Interviewer: A phenylalanine sits beside a proline in a loop of our target, a ParB/Sulfiredoxin domain-containing protein from Candidatus Hadarchaeia.

The target sequence is: MEKREMRHFPLWWLVHTKEEREQLKRNIAELGIKEPIKVSKIGGIIVDGNLRYEIARELGIEVSFTYARFDELCYYALRSAKRLLRILNRKVKACLHQL

The starting minibinder is: SARERLKELRELMRQIRALIPILDAFSDDDDDDEERRRYRRELKRMLRRLEKAERKLKKKIRAEAAA

Folding the sequences together gives this model.
Amino acid sequence: MEKREMRHFPLWWLVHTKEEREQLKRNIAELGIKEPIKVSKIGGIIVDGNLRYEIARELGIEVSFTYARFDELCYYALRSAKRLLRILNRKVKACLHQL
Amino acid sequence: SARERLKELRELMRQIRALIPILDAFSDDDDDDEERRRYRRELKRMLRRLEKAERKLKKKIRAEAAA
Repeated sequence: MEKREMRHFPLWWLVHTKEEREQLKRNIAELGIKEPIKVSKIGGIIVDGNLRYEIARELGIEVSFTYARFDELCYYALRSAKRLLRILNRKVKACLHQL
Repeated sequence: SARERLKELRELMRQIRALIPILDAFSDDDDDDEERRRYRRELKRMLRRLEKAERKLKKKIRAEAAA
């Protein structure tokens, strides 16, 4: 209903592969988007559905969204942080090894 | 090249710095703080290592340019 400035979770692209993106894009093109995008009320940050949102924009598909409860925000933020820590740790190790 | 490595290192530092405020913003004051604090400590440790490497790399670049 309301037009909102929504922002992707920082570094959201790092946790998705090209294969995952292409498969989801095909699924969305055929079936649409069934689950709403979960957004924080504070800051308008997408905490779940970052890839679905990006694909919806690419395909010109309307999406529904819902505000995450505070406990959901904590869960999604920790989950995202855990995934990103793994990836960043590998990147840091690789970067330092090149020195 | 050493300048390319410095650019890559700085980009990685920028990425890590972007994540810390998000962990702070969604902090629960009582429960689940242990895990969040651990992740925050890990990110800061990564930054300290990269900052040390940045100084070393800058010194190397200056030495090469001055020779």

How do they meet?

Designer: The binder's two helices and connecting loop cover that pair, Phe9 and Pro10, and a largely hydrophobic helical surface running from Phe70 to the target's end. Every structure and outcome here is computed, not measured. Each step mutates the baseline, the best binder so far.

Interviewer: What does p.Gln15Arg/p.Tyr39Lys do?

Designer: It ranks far lower, so the baseline stays. Gln15 in the first helix lay against target Leu11, and Tyr39 in the second against target Leu78, Lys82 and Leu85. The mutant has no reliable pose, leaving the cause unclear.

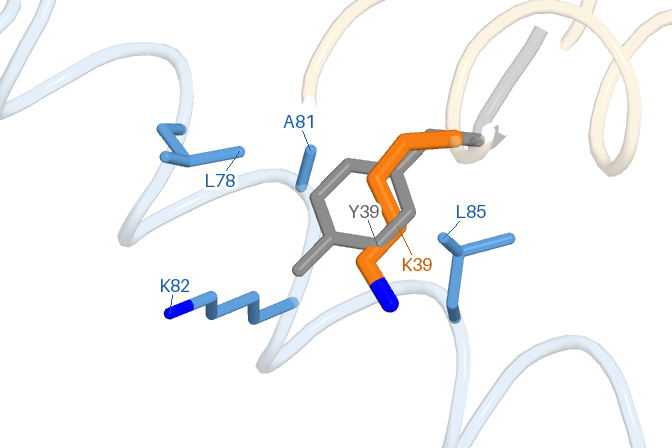
p.Tyr39Lys near target Leu78, Ala81, Lys82 and Leu85, with the old side chain gray, the new orange and target residues blue. Only one of the repeated predictions is pictured each time, with dashes for its possible hydrogen bonds; the text counts only contacts that most of the models share.

Interviewer: And p.Leu9Val/p.Ala18Ile?

Designer: Predicted affinity is higher, and both mutations join the baseline. In the first helix, Val9 largely withdraws from target Cys95, while Ile18 reaches target Leu11, which alanine did not. That added hydrophobic contact may help, but neither mutation is tested alone.

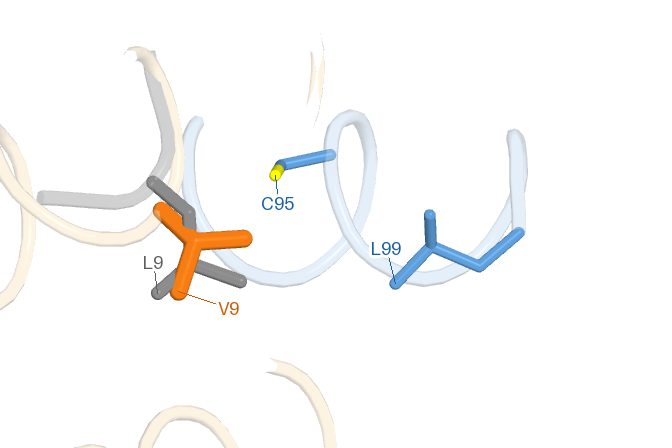
p.Leu9Val beside target Cys95 and Leu99.

Interviewer: What about p.Leu23Tyr/p.Phe26Arg?

Designer: That is a much poorer predicted binder and is dropped. Tyr23 keeps leucine's contact with target Ala81 and hydrogen-bonds to the Ala77 backbone. In the loop, Phe26 covered target Phe70, Leu73, Cys74 and Ala77, whereas arginine only grazes Phe70. A charged group probably suits this nonpolar patch badly.

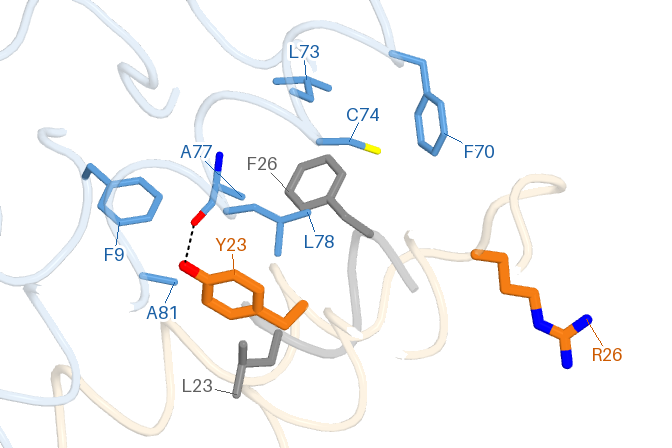
p.Leu23Tyr/p.Phe26Arg near target Phe70, Leu73, Ala77 and Ala81.

Interviewer: How does p.Glu8Tyr fare?

Designer: It is predicted to be beneficial and is kept. This first-helix position trades contact with target Cys95 for a faint touch on Lys91, which explains little. The gain may be indirect: binder Gln15 now hydrogen-bonds to the target's Leu11 backbone and meets Trp13, and binder Ile16 regains target Leu88.

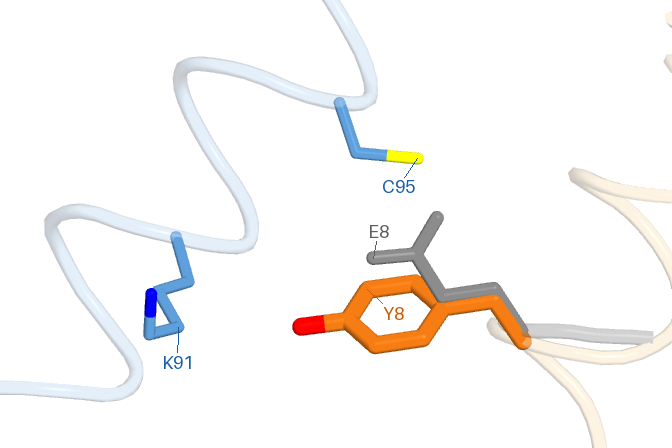
p.Glu8Tyr near target Lys91 and Cys95, with the old binder laid onto the new pose.

Interviewer: What happens with p.Ile16Val?

Designer: Predicted affinity is lower, so isoleucine stays. The shorter side chain scarcely reaches target Leu88, and neighbouring Gln15 loses its hydrogen bond and its contact with target Trp13. That wider shift may matter as much as the missing carbon.

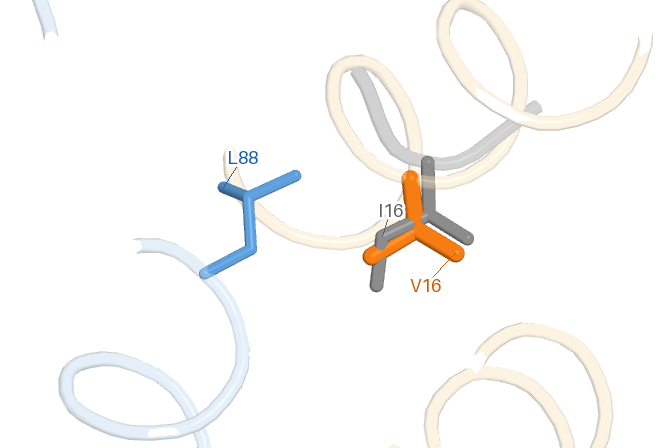
p.Ile16Val beside target Leu88, with the old binder laid onto the new pose.

Interviewer: And p.Val9Phe?

Designer: It is predicted to be neutral, and Val9 remains. The ring rests on target Cys95, which valine only brushes, but that contact apparently adds little.

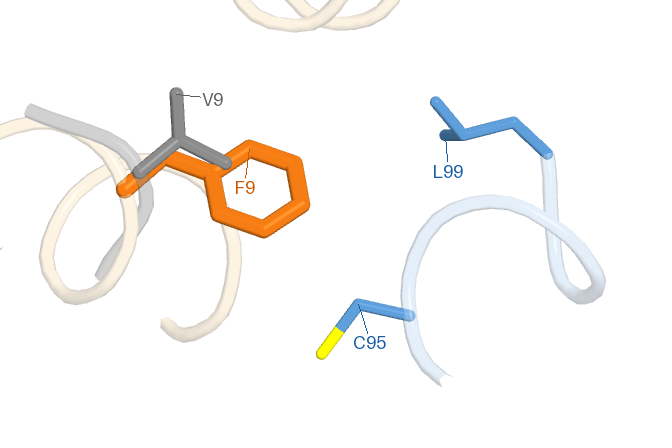
p.Val9Phe beside target Cys95 and Leu99.

Interviewer: What comes of p.Glu11Gln/p.Leu19Tyr?

Designer: The pair ranks far lower and is discarded. In the first helix, Gln11 loses glutamate's slight touch on target Trp13. Leu19 sat on target Phe9 and Pro10; tyrosine leaves Pro10, spreads to Leu11, Ser80, Ala81 and Leu84, and hydrogen-bonds to the Ala77 and Ala81 backbones. Its bulk may unsettle the neighbours, since Gln15 loses its hydrogen bond and binder Ile22 leaves target Ile45.

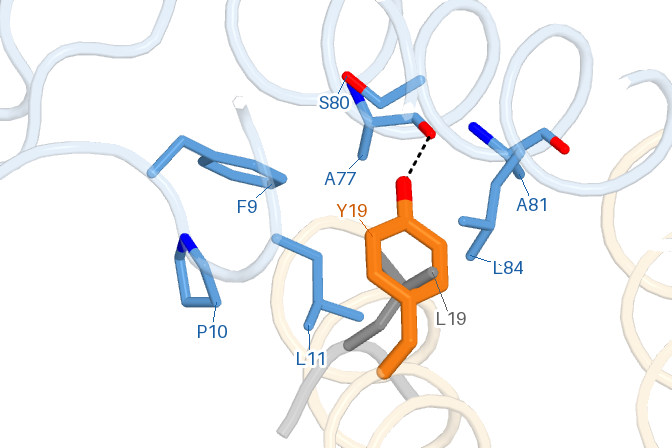
p.Leu19Tyr among target Phe9, Pro10, Ala77, Ala81 and Leu84.

Interviewer: What of p.Asp28Met, in the loop?

Designer: It is a poorer predicted binder, so Asp28 stays. Methionine settles on target Cys74, which aspartate only skimmed. However, Gln15 loses its hold on the target's Leu11 backbone and Trp13, and Ile16 leaves target Leu88, perhaps outweighing the local gain.

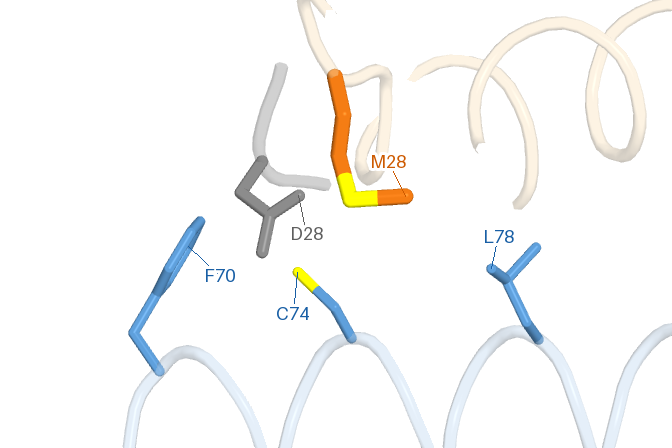
p.Asp28Met near target Phe70, Cys74 and Leu78.

Interviewer: And p.Ile22Leu/p.Ala25Pro?

Designer: Predicted affinity is much lower, and neither is kept. Leu22 retains isoleucine's target partners, Phe9, Pro10 and Ile45, while Pro25 loses alanine's faint contact with Phe70. Proline may distort the end of the first helix, as binder Phe26 slides from target Ser40 and Ala77 toward Phe70.

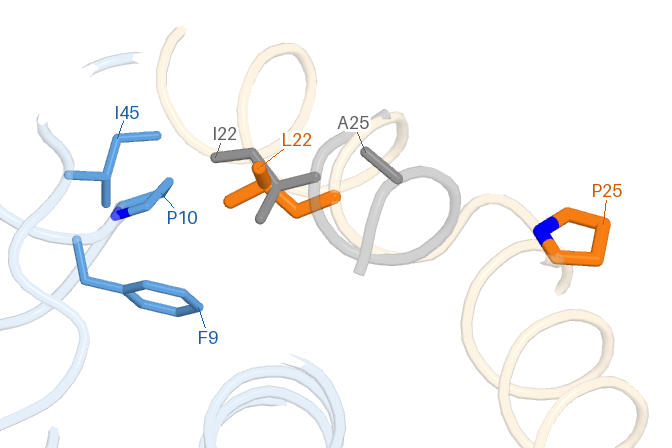
p.Ile22Leu/p.Ala25Pro near target Phe9, Pro10 and Ile45.

Interviewer: What does p.Glu42Gly/p.Met46Val do?

Designer: It gives a better predicted binder, which becomes the baseline. Both second-helix side chains shrink: Gly42 nearly lets go of target Leu85, and Val46 keeps Leu88 but gives up Asn89 and Val92. Binder Arg49 now reaches that Val92. Less bulk may let the helix seat more comfortably, though the contacts do not establish this.

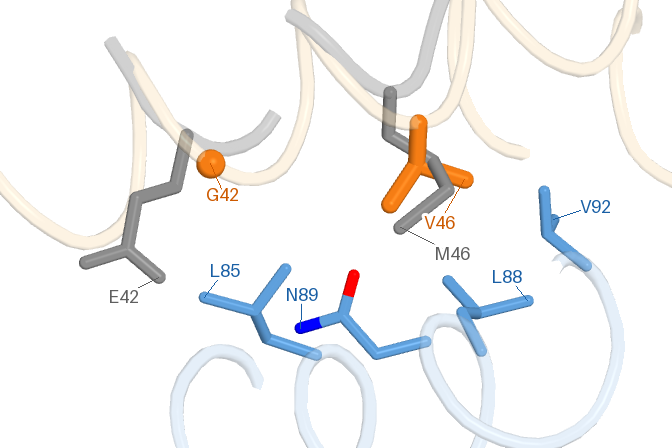
p.Glu42Gly/p.Met46Val facing target Leu85, Leu88, Asn89 and Val92.

Interviewer: How about p.Ile22Val?

Designer: It ranks about the same, leaving the baseline unchanged. Valine loses target Pro10 but keeps Phe9 and Ile45, so a smaller branched hydrophobe seems sufficient.

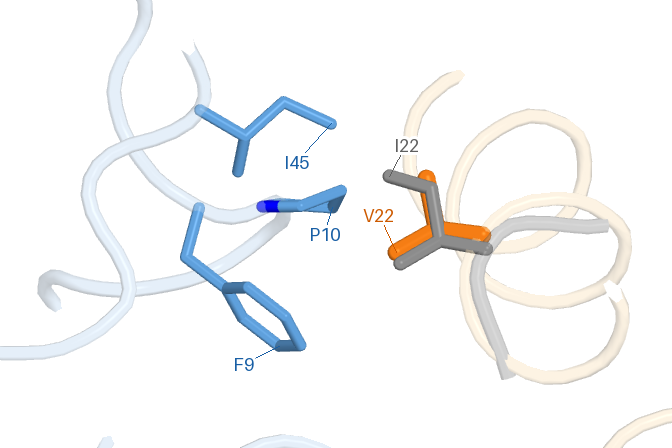
p.Ile22Val beside target Phe9, Pro10 and Ile45.

Interviewer: And p.Ser27Val/p.Leu50Asn?

Designer: That is predicted to be strongly deleterious and is dropped. Loop position 27 only grazes target Phe70 and Cys74 either way. In the second helix, polar Asn50 loses most of leucine's contact with target Val92, and binder Arg49 leaves target Leu96. The lost hydrophobic packing is the likelier cause.

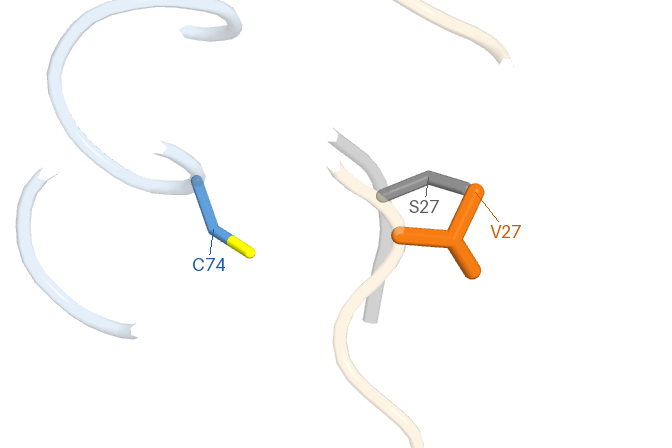
p.Ser27Val near target Cys74.

Interviewer: What happens with p.Ala25Pro/p.Phe26Leu?

Designer: It ranks lower, so the baseline holds. Pro25, like alanine, hardly meets target Phe70. Leu26 lies on target Phe70 and Cys74 instead of Ser40, Leu73 and Ala77, and binder Ile22 loses target Phe9. The ring may fill this patch better, but proline could also be responsible.

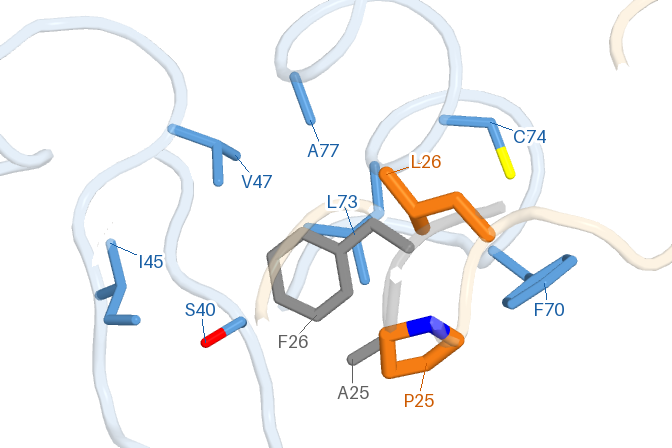
p.Ala25Pro/p.Phe26Leu near target Ser40, Phe70, Leu73, Cys74 and Ala77.

Interviewer: And p.Leu12Gln?

Designer: Predicted affinity is far lower, so leucine stays. Both first-helix side chains only brush target Leu11, Leu14 and Leu88, and glutamine also skims Trp13, so direct contacts explain little. An amide may be costly among these leucines, or weaken the binder's own core.

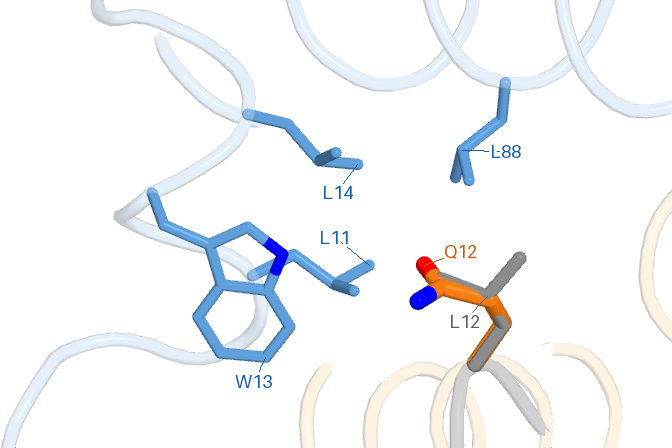
p.Leu12Gln among target Leu11, Trp13, Leu14 and Leu88.

Interviewer: What about p.Leu19Lys?

Designer: This is a far poorer predicted binder and is set aside. Lysine keeps target Pro10, reaches Leu84 and hydrogen-bonds to Ser80, but abandons Phe9. As with tyrosine, a longer side chain with a polar tip seems ill suited here, despite new hydrogen bonding.

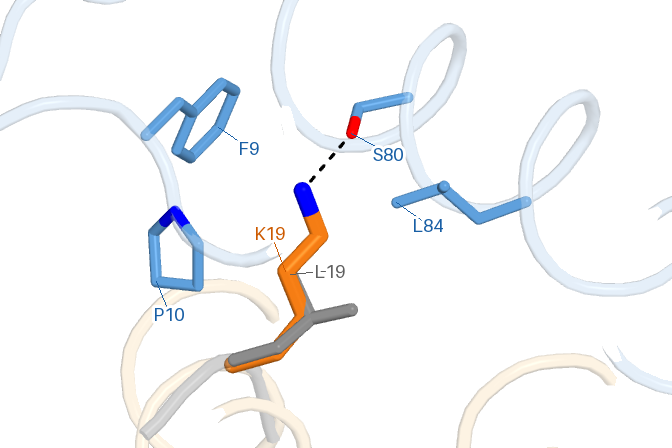
p.Leu19Lys near target Phe9, Pro10, Ser80 and Leu84.

Interviewer: And p.Ile16Thr/p.Lys56Arg?

Designer: Together they are predicted to be neutral and are not adopted. Thr16 only grazes target Leu88 and Leu11. In the second helix, Arg56 keeps lysine's contact with target Leu99 and adds packing and a backbone hydrogen bond at Leu96. A gain there may offset a loss at position 16.

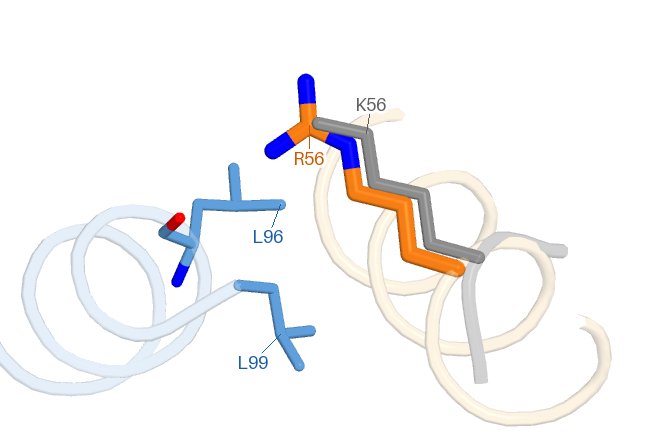
p.Lys56Arg beside target Leu96 and Leu99.

Interviewer: Which design comes out best?

Designer: The one carrying p.Glu8Tyr/p.Leu9Val/p.Ala18Ile/p.Glu42Gly/p.Met46Val. It ranks far higher than the start, with a confidently predicted interface.

Its sequence is: SARERLKYVRELMRQIRILIPILDAFSDDDDDDEERRRYRRGLKRVLRRLEKAERKLKKKIRAEAAA

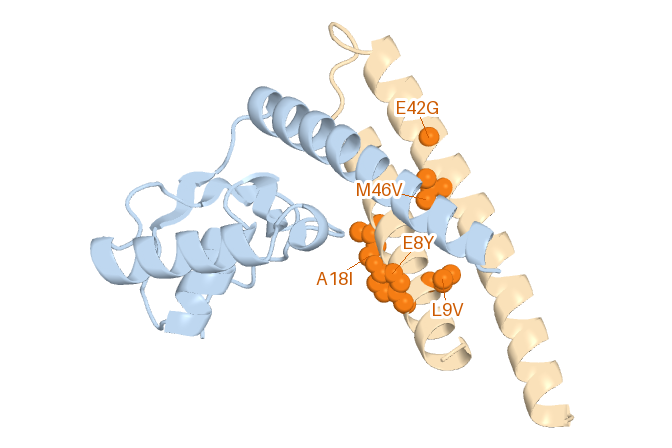
The final complex, with the target pale blue, the binder pale orange and side chains that differ from the start as orange spheres.

Interviewer: What does this target want from a binder?

Designer: The predictions favor well-fitted hydrophobic side chains. Binder Ile18, Leu19 and Ile22 cover the target's Phe9 and Pro10 pair, with valine tolerated at 22. Binder Phe26 supplies a ring over target Ser40, Leu73 and Ala77. Leucine is preferred at binder position 12 and isoleucine at 16, while Gln15 provides a hydrogen bond to the target's Leu11 backbone.

On the second helix, they favor keeping Tyr39 against target Leu78, Ala81 and Lys82, and Leu50 against target Val92, with smaller residues at 42 and 46 taken together.

They disfavor glutamine at binder position 12, lysine at 19 and methionine at 28. Tyrosine at 19 or 23, proline at 25, arginine at 15 or 26, lysine at 39 and asparagine at 50 are also suspect, though seen only in pairs. Extra contacts alone do not raise predicted affinity, especially when they displace existing packing.